Single and combined replacements in an antibody Fv modelled against the ribonuclease P protein component

The target is the protein component of ribonuclease P, the enzyme that trims the 5′ leader from precursor tRNA. The binder is an antibody Fv, numbered sequentially along each chain rather than by an antibody convention. Nothing here is measured in a laboratory: all structures are predicted, and each effect is judged from the modelled interface.

Target sequence: MRYRPLRHNSEFGRVYARGKAYVDHALVLYVLKTRAKQTRVGLTATKKVGCAVQRNRARRVMKAAIDEHLDYNIGGYNLIFVARAATPRLKSWQVSRAVARLFRAAGLPDKALRPDAPPPASRPPRRPSGPAPEDAAP

Starting binder: VH: QVKLQQSGAEFVKAGASVKLSCKTSGYIDDDPDFHWVKQSPGQGLEWIGEILTEFGLTNYNQKFKGKATLTVDKSSSTAYMHLNSLTSEDSAVYYCTSEENGKWSWGQGTTVTVSS VL: DIELTQSPLSLPVSLGDQASISCTSSQSLEDGEDFPALHWYLQKPGQSPKLLIYTVSDRASGVPDRFSGSGSGTDFTLKISRVEAADLGIYFCSQWVGDELTFGGGTKLEIK

In silico complex, binder last:
Amino acid sequence: MRYRPLRHNSEFGRVYARGKAYVDHALVLYVLKTRAKQTRVGLTATKKVGCAVQRNRARRVMKAAIDEHLDYNIGGYNLIFVARAATPRLKSWQVSRAVARLFRAAGLPDKALRPDAPPPASRPPRRPSGPAPEDAAP
Amino acid sequence: QVKLQQSGAEFVKAGASVKLSCKTSGYIDDDPDFHWVKQSPGQGLEWIGEILTEFGLTNYNQKFKGKATLTVDKSSSTAYMHLNSLTSEDSAVYYCTSEENGKWSWGQGTTVTVSS
Amino acid sequence: DIELTQSPLSLPVSLGDQASISCTSSQSLEDGEDFPALHWYLQKPGQSPKLLIYTVSDRASGVPDRFSGSGSGTDFTLKISRVEAADLGIYFCSQWVGDELTFGGGTKLEIK
Repeated sequence: MRYRPLRHNSEFGRVYARGKAYVDHALVLYVLKTRAKQTRVGLTATKKVGCAVQRNRARRVMKAAIDEHLDYNIGGYNLIFVARAATPRLKSWQVSRAVARLFRAAGLPDKALRPDAPPPASRPPRRPSGPAPEDAAP
Repeated sequence: QVKLQQSGAEFVKAGASVKLSCKTSGYIDDDPDFHWVKQSPGQGLEWIGEILTEFGLTNYNQKFKGKATLTVDKSSSTAYMHLNSLTSEDSAVYYCTSEENGKWSWGQGTTVTVSS
Repeated sequence: DIELTQSPLSLPVSLGDQASISCTSSQSLEDGEDFPALHWYLQKPGQSPKLLIYTVSDRASGVPDRFSGSGSGTDFTLKISRVEAADLGIYFCSQWVGDELTFGGGTKLEIK
């Protein structure tokens, strides 16, 4: 089983209210420990991330990174991954490294660290960045 | 057009506290993230921290934990930074900056002068 | 924590000269190796910092092509091919990997 979403606004609200947050430049992770046998995940990208295209890209790159690092059968967590302004401009391997940092900070099991794990997404051949922000962050 | 308007210069004695403000206008999003930056006399820039307005989350440079407290009032679109226990090392220009749709804007800076 | 060390601290030039400013990171900025979040800013007297170069080598909107950035790993360089009066001020590098943003100490570009 690869993906188990949070389904209702009340579930998101509970994680935001009771969970612990971990902040990275690439995204925010909320962690709420539960008694469930399986872990469930929410993905959010608000209008501050950009237009619908940018929000959809942010969700896609986060989901790819989550699939590399998260085993949904090791419960019980309710997790929310929140895109930030930078997220849609990052490559999948950059987001994957950020998820690894967040998992380490949160003490979450990381399936990419198992002895038989497939190698993480590799850096693609060098390319120019996509559309750049007009004035990048400090 | 996005603008960040910072509060006026502060002249305070050592040991006191100050609360600096940064009011935003022109953003479509009610919940922009804010950063604060200290510029020491002579040239140095130091990141103090950020506040993620939508979630009320703060993230501080280790050096400024306990010194600075970041808050936001969503109803007035105003970010605040409280600096406590001021010393002469806190005399600096303080900038706020924020981002919407990849565009970053900087406030004009607030000068804090701490006297003994 | 990642420290950024700039050199030189002061760079006196004549107008029309080439200028080169170095930024060295205490740790590799390998997260985003081709495009790490290493940026360059210019602060003119009496003004707030303004972005020149983002992600090592990409010019911000309106920045002339006489400004170029390069580097990888721990070593990064900003070059100005022909210095103009409008280029005078203090240059800063910055980086944002993970949860902490840091700045270099600055390089003052000034007339001889």

The site combines basic side chains with nonpolar and aromatic surface. In the starting model, heavy-chain Asp33 forms salt bridges with target Lys48 and Arg84, and heavy-chain Glu50 also pairs with Arg84. CDR-H2 covers target Tyr16, Ala21, Tyr30 and Val82. The light chain reaches target His25, Trp93 and Arg97, and both chains contact the target's C-terminal tail. Each design is built on, and compared with, the current lead, which is initially this binder.

1. If the binder is given heavy-chain F55H and L57A, it is predicted to bind the target better. In CDR-H2, Phe55 lies against target Tyr16, Tyr30 and Val82, whereas His55 keeps only Tyr16. Leu57 rests on target Ala21 and Tyr30, which Ala57 merely grazes. The binder repositions, bringing heavy-chain Leu52 onto target Val23 and giving up some tail contacts. Less bulk may let the loop settle better, although neither replacement can be credited alone. This design becomes the current lead.

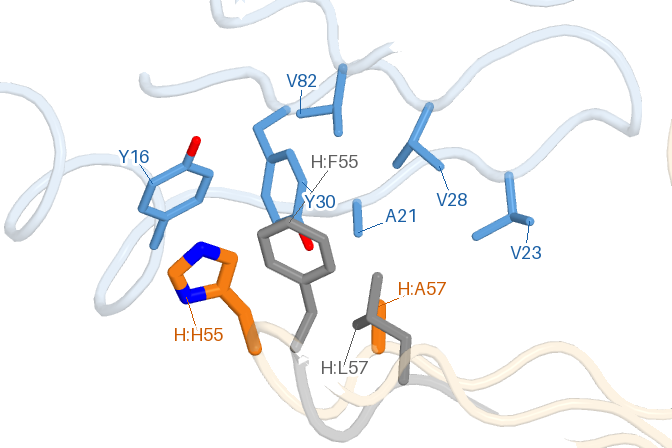
Heavy-chain F55H and L57A near target Tyr16, Ala21, Val23 and Tyr30, with old side chains in gray, new ones in orange and target residues in blue. These views use one predicted model apiece and draw its polar contacts as dashes; the description keeps to bonds found in a majority of the models.

2. Heavy-chain D29S is predicted to improve binding. In CDR-H1, Asp29 has no persistent partner, while Ser29 sits against target Lys48. As the binder moves, heavy-chain Asp33 and Asn101 gain contacts with that lysine, though heavy-chain Asp31 loses its hydrogen bond to it. A small neutral residue may ease charge crowding in this very acidic loop. The replacement is carried forward.

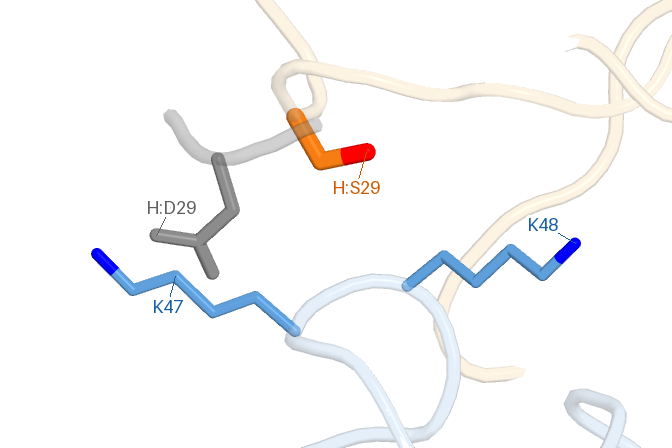
Heavy-chain D29S beside target Lys47 and Lys48.

3. When light-chain G98L is introduced, the modelled complex is much weaker. Gly98 in CDR-L3 makes a backbone-to-backbone hydrogen bond with target His25, whereas Leu98 makes no lasting contact and the binding orientation changes. Glycine probably permits a close approach or a backbone conformation that leucine cannot match. Gly98 is retained.

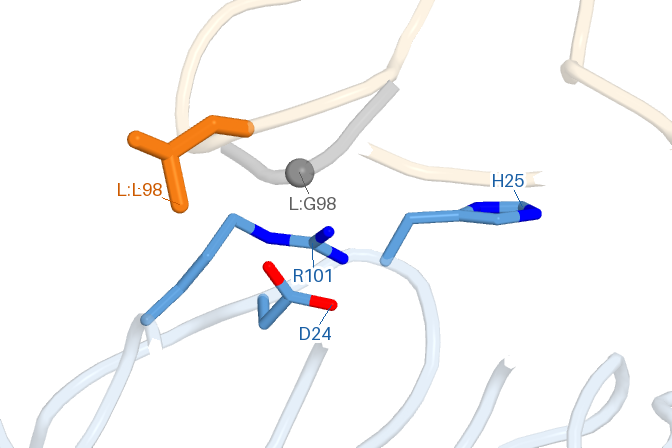
Light-chain G98L with target Asp24, His25 and Arg101.

4. Light-chain E30D, D34N and Y54F, applied together, yield a predicted looser binder. In CDR-L1, Asp30 forms a salt bridge with target Arg126, where Glu30 only brushes Arg123. Asn34 lies against target Arg126 instead of skimming Arg127, and framework position 54 exchanges target Ala132 for Ala136. These new contacts, all with the tail, neither explain the loss nor identify its source. The current lead stands.

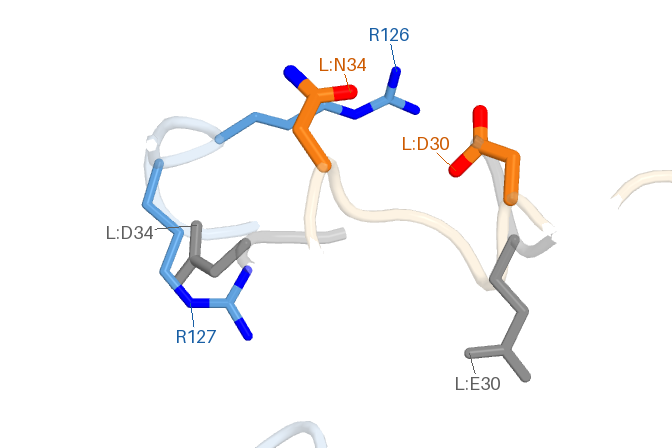
Light-chain D34N and E30D near target Arg126 and Arg127, with the old binder superposed on the new pose.

5. With heavy-chain N59R and light-chain E33K, the binder is expected to bind far worse. Arg59 in CDR-H2 keeps the contact of Asn59 with target Val23 and reaches Asp24, but brings positive charge close to target Arg84. In CDR-L1, Glu33 touches target Trp93 and hydrogen-bonds to Gln94, while Lys33 finds no stable partner. The binder is displaced. Added positive charge plausibly suits this basic surface poorly, but the two effects cannot be separated. Neither replacement is kept.

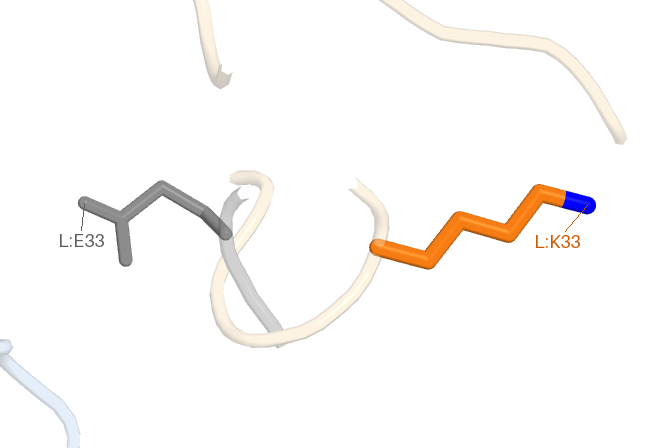
Light-chain E33K, with the old binder superposed on the new pose and no target residue near enough to draw.

6. The prediction for light-chain E33G with F35P is much poorer binding. In the current lead, Glu33 engages target Trp93 and Gln94, and Phe35 lightly touches Gln94 and Arg127. The variant cannot be placed reliably on the target, so its contacts are unknown. Glycine frees the backbone and proline restricts it, and together they may reshape CDR-L1. The pair is discarded.

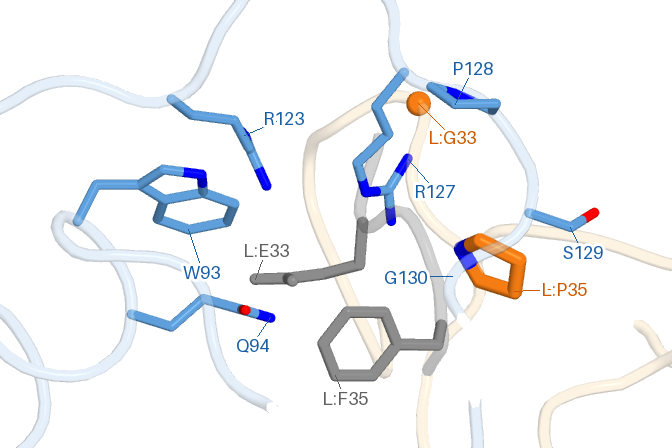
Light-chain E33G and F35P, superposed on the earlier design's pose, near target Trp93, Gln94, Arg123 and Arg127.

7. When light-chain E33G is introduced alone, the predicted complex is tighter. Gly33 gives up the glutamate's contact with target Trp93 and hydrogen bond to Gln94, only skimming Leu90 and Gln94. The binder readjusts so that light-chain Glu30 lies against Trp93, heavy-chain Asp31 regains its bond to target Lys48, and heavy-chain Leu52 returns to target Val23. Some contacts gained in design 2 disappear. Glycine seems to help by letting its neighbours settle, which implicates Pro35, alone or in combination, in design 6. This becomes the current lead.

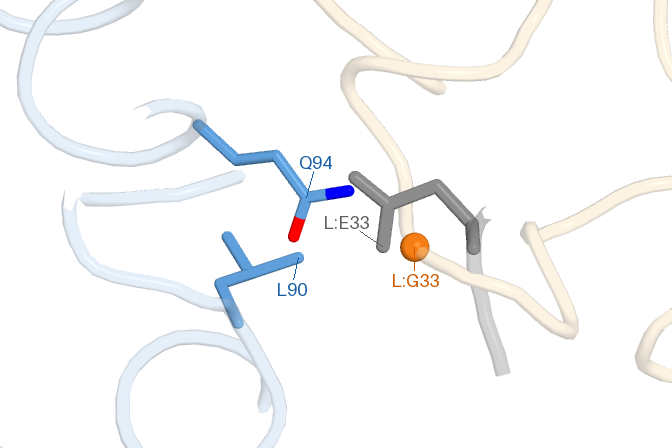
Light-chain E33G near target Leu90 and Gln94, with the old binder superposed on the new pose.

8. Light-chain E30D, applied by itself, yields a binder predicted to be about equivalent to the current lead. Glu30 rests on target Trp93, forms a salt bridge with Arg123 and makes a backbone hydrogen bond with Gln94. The shorter Asp30 preserves only the Gln94 bond, along with its negative charge. The other contacts therefore appear dispensable in this setting. Glu30 stays.

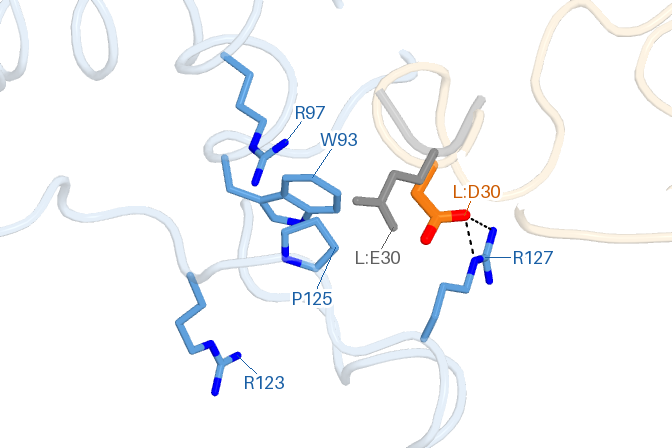
Light-chain E30D with target Trp93, Arg97 and Arg123.

9. Given heavy-chain D31G and E54D plus light-chain D34T, the binder is predicted to bind about as well as before. Gly31 keeps the backbone hydrogen bond that Asp31 makes with target Lys48. In CDR-H2, Glu54 only grazes target Thr46, whereas Asp54 forms a salt bridge with Lys48, and heavy-chain Thr53 gains a hydrogen bond there. Thr34 loses the salt bridge of Asp34 to target Lys91. Gains and losses may cancel, and the current lead is unchanged.

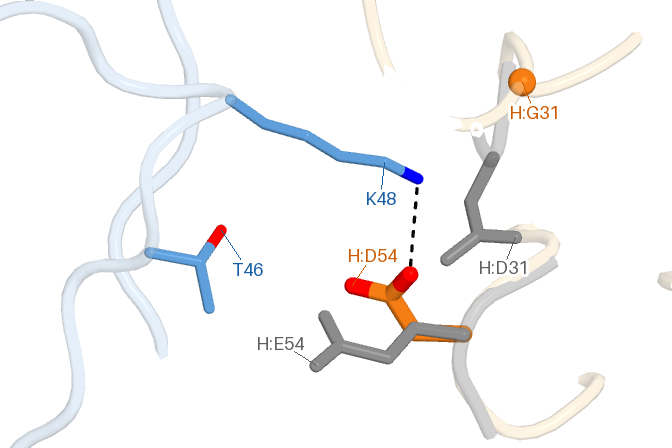
Heavy-chain D31G and E54D beside target Thr46 and Lys48.

10. For heavy-chain A57I, the expected result is much poorer binding. Ala57 contacts target Tyr30, and Ile57 adds Ala21. However, the binder moves, separating heavy-chain Leu52 from target Val23, heavy-chain Asp31 from target Lys48 and light-chain Glu30 from target Trp93. New salt bridges to target Arg89 and Arg126 do not compensate. Consistent with design 1, this position seems to have little room for a branched side chain. Ala57 is retained.

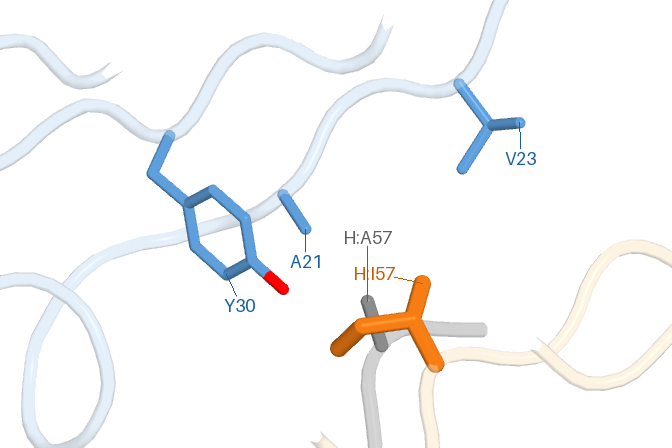
Heavy-chain A57I against target Ala21, Val23 and Tyr30.

11. When light-chain E30S is introduced, the computed complex is far weaker. Ser30 has only glancing contact with target Trp93 and Arg123 and lacks the Gln94 bond. The binder shifts, and light-chain Asp31 loses contact with target Arg97 and its salt bridge to Arg101. Since aspartate is tolerated in design 8, negative charge or the Gln94 bond probably matters more than side-chain length. The replacement is dropped.

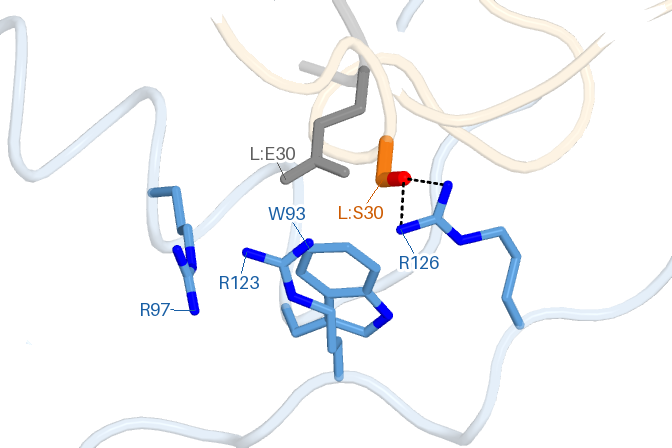
Light-chain E30S with target Trp93, Arg97, Arg123 and Arg126.

12. Light-chain V97D yields a much looser binder in the model. Val97 in CDR-L3 lightly touches target Asp24, His25 and Arg101, while Asp97 skims only His25. Heavy-chain Leu52 loses target Val23, and light-chain Glu30 loses its bond to target Gln94. The slight local contacts hardly account for so large an effect, although an unpaired carboxylate near target Asp24 could be unfavorable. Val97 stays.

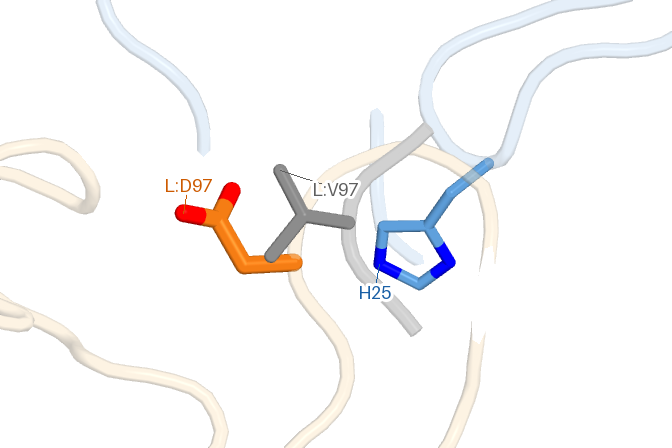
Light-chain V97D beside target His25.

13. If the binder is given heavy-chain E50Q and L52Y, it is expected to bind far worse. In the current lead, these CDR-H2 residues converge on target Arg84: Glu50 forms a salt bridge, and Leu52 lies against it and against Val23 and Val28. No dependable arrangement emerges for the variant. Removing the charge while enlarging its neighbour could disrupt this patch. Neither replacement is adopted.

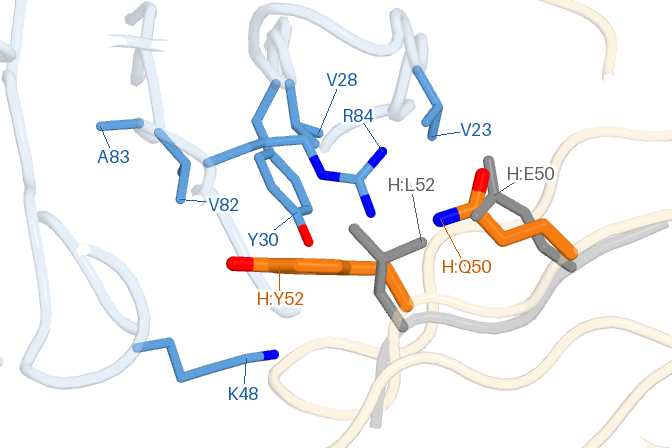
Heavy-chain L52Y and E50Q with target Val23, Val28, Val82 and Arg84.

14. Heavy-chain L52Y on its own is predicted to give poorer binding. Tyr52 keeps target Val28 and reaches Val82, but loses the leucine's contacts with Val23 and Arg84. A rigid ring apparently fits here less well than a compact aliphatic group. The loss is smaller than in design 13, suggesting that the charge of heavy-chain Glu50 also contributes. Leu52 is retained.

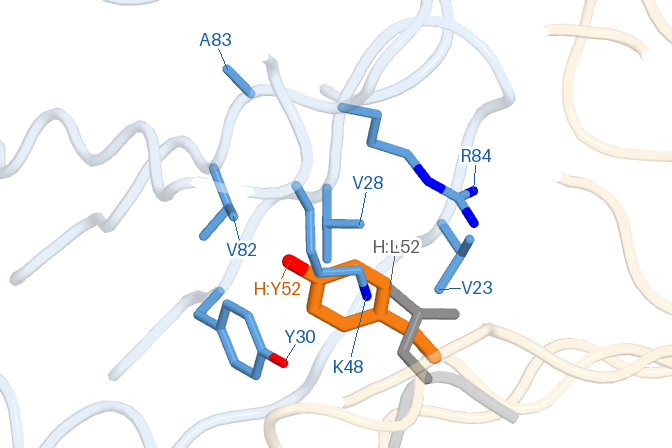
Heavy-chain L52Y with target Val23, Val28, Val82 and Arg84.

15. When heavy-chain N59V and light-chain G32E are introduced, the predicted complex is much weaker. Val59 contacts target Val23, as Asn59 does. In CDR-L1, Gly32 just grazes target Leu90, whereas Glu32 gains a salt bridge to Arg101 and a backbone hydrogen bond with Gln94. The binder reorients, and light-chain Glu30 leaves target Trp93 and Gln94. The new glutamate may displace a better arrangement, though Val59 cannot be excluded as the cause. The current lead stands.

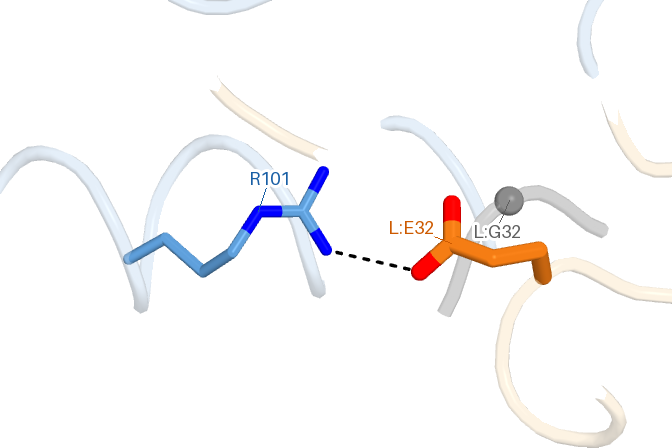
Light-chain G32E and target Arg101, with the old binder superposed on the new pose.

16. Heavy-chain H55V, applied to the current lead, yields a predicted looser binder. His55 lies against target Tyr16. Val55 instead contacts Tyr30 and makes a backbone hydrogen bond with it, while heavy-chain Glu54 gains a hydrogen bond to target Thr46. A ring able to reach Tyr16 may be worth more than these additions. His55 stays.

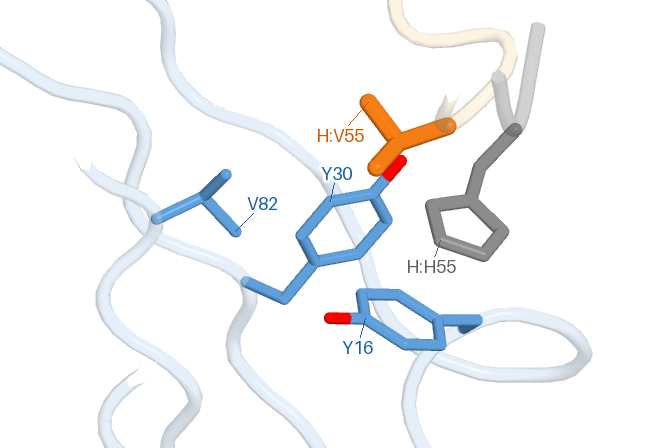
Heavy-chain H55V with target Tyr16, Tyr30 and Val82.

17. With light-chain A37S, W96Y and D99S, the binder is predicted to bind better. In CDR-L1, Ser37 hydrogen-bonds to target His25, which Ala37 only brushes. In CDR-L3, Tyr96 preserves the tryptophan's contact and backbone hydrogen bond with His25, and turns a simple contact with target Arg84 into a hydrogen bond. Ser99, like Asp99, skims target Val23 and Asp24, but carries no charge to repel the latter. Each change is plausibly helpful, though none is isolated. All three are carried forward.

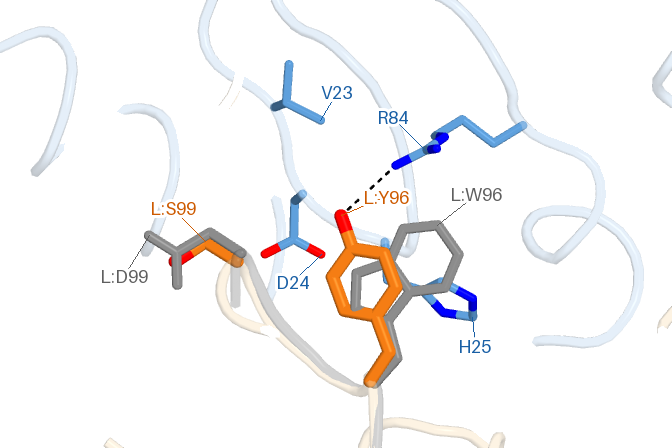
Light-chain W96Y and D99S with target Val23, Asp24, His25 and Arg84.

Design 17 is the best overall, with a confidently modelled interface and far better predicted binding than the starting binder. It carries heavy-chain D29S, F55H and L57A, and light-chain E33G, A37S, W96Y and D99S.

Final binder: VH: QVKLQQSGAEFVKAGASVKLSCKTSGYISDDPDFHWVKQSPGQGLEWIGEILTEHGATNYNQKFKGKATLTVDKSSSTAYMHLNSLTSEDSAVYYCTSEENGKWSWGQGTTVTVSS VL: DIELTQSPLSLPVSLGDQASISCTSSQSLEDGGDFPSLHWYLQKPGQSPKLLIYTVSDRASGVPDRFSGSGSGTDFTLKISRVEAADLGIYFCSQYVGSELTFGGGTKLEIK

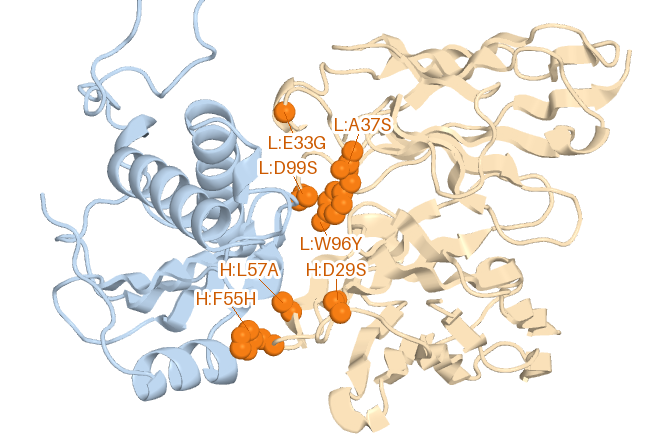
The whole final complex, with the target in pale blue, the binder in pale orange and side chains that differ from the start as orange spheres.

For this target, the predictions favor acidic side chains facing its basic residues: heavy-chain Asp33 and Glu50 at the Lys48 and Arg84 patch, light-chain Asp31 at Arg97 and Arg101, and glutamate or aspartate at light-chain position 30, beside Gln94. Around target His25, they favor light-chain Gly98 for its backbone bond, Val97 next to it and, as part of a combined change, the hydroxyls of Ser37 and Tyr96. Over target Tyr16, Val23 and Tyr30, they favor heavy-chain Leu52, a histidine ring at 55 and a small alanine at 57. Heavy-chain Ser29 and light-chain Gly33 are preferred to the original acids.

The predictions disfavor extra bulk at heavy-chain 52 and 57 or light-chain 98, serine at light-chain 30 and an acid at light-chain 97. Less certainly, they argue against added positive charge, light-chain Pro35 and neutralizing heavy-chain Glu50. New contacts, particularly with the target's tail, do not by themselves improve predicted binding, and are a poor exchange for disturbing these anchors.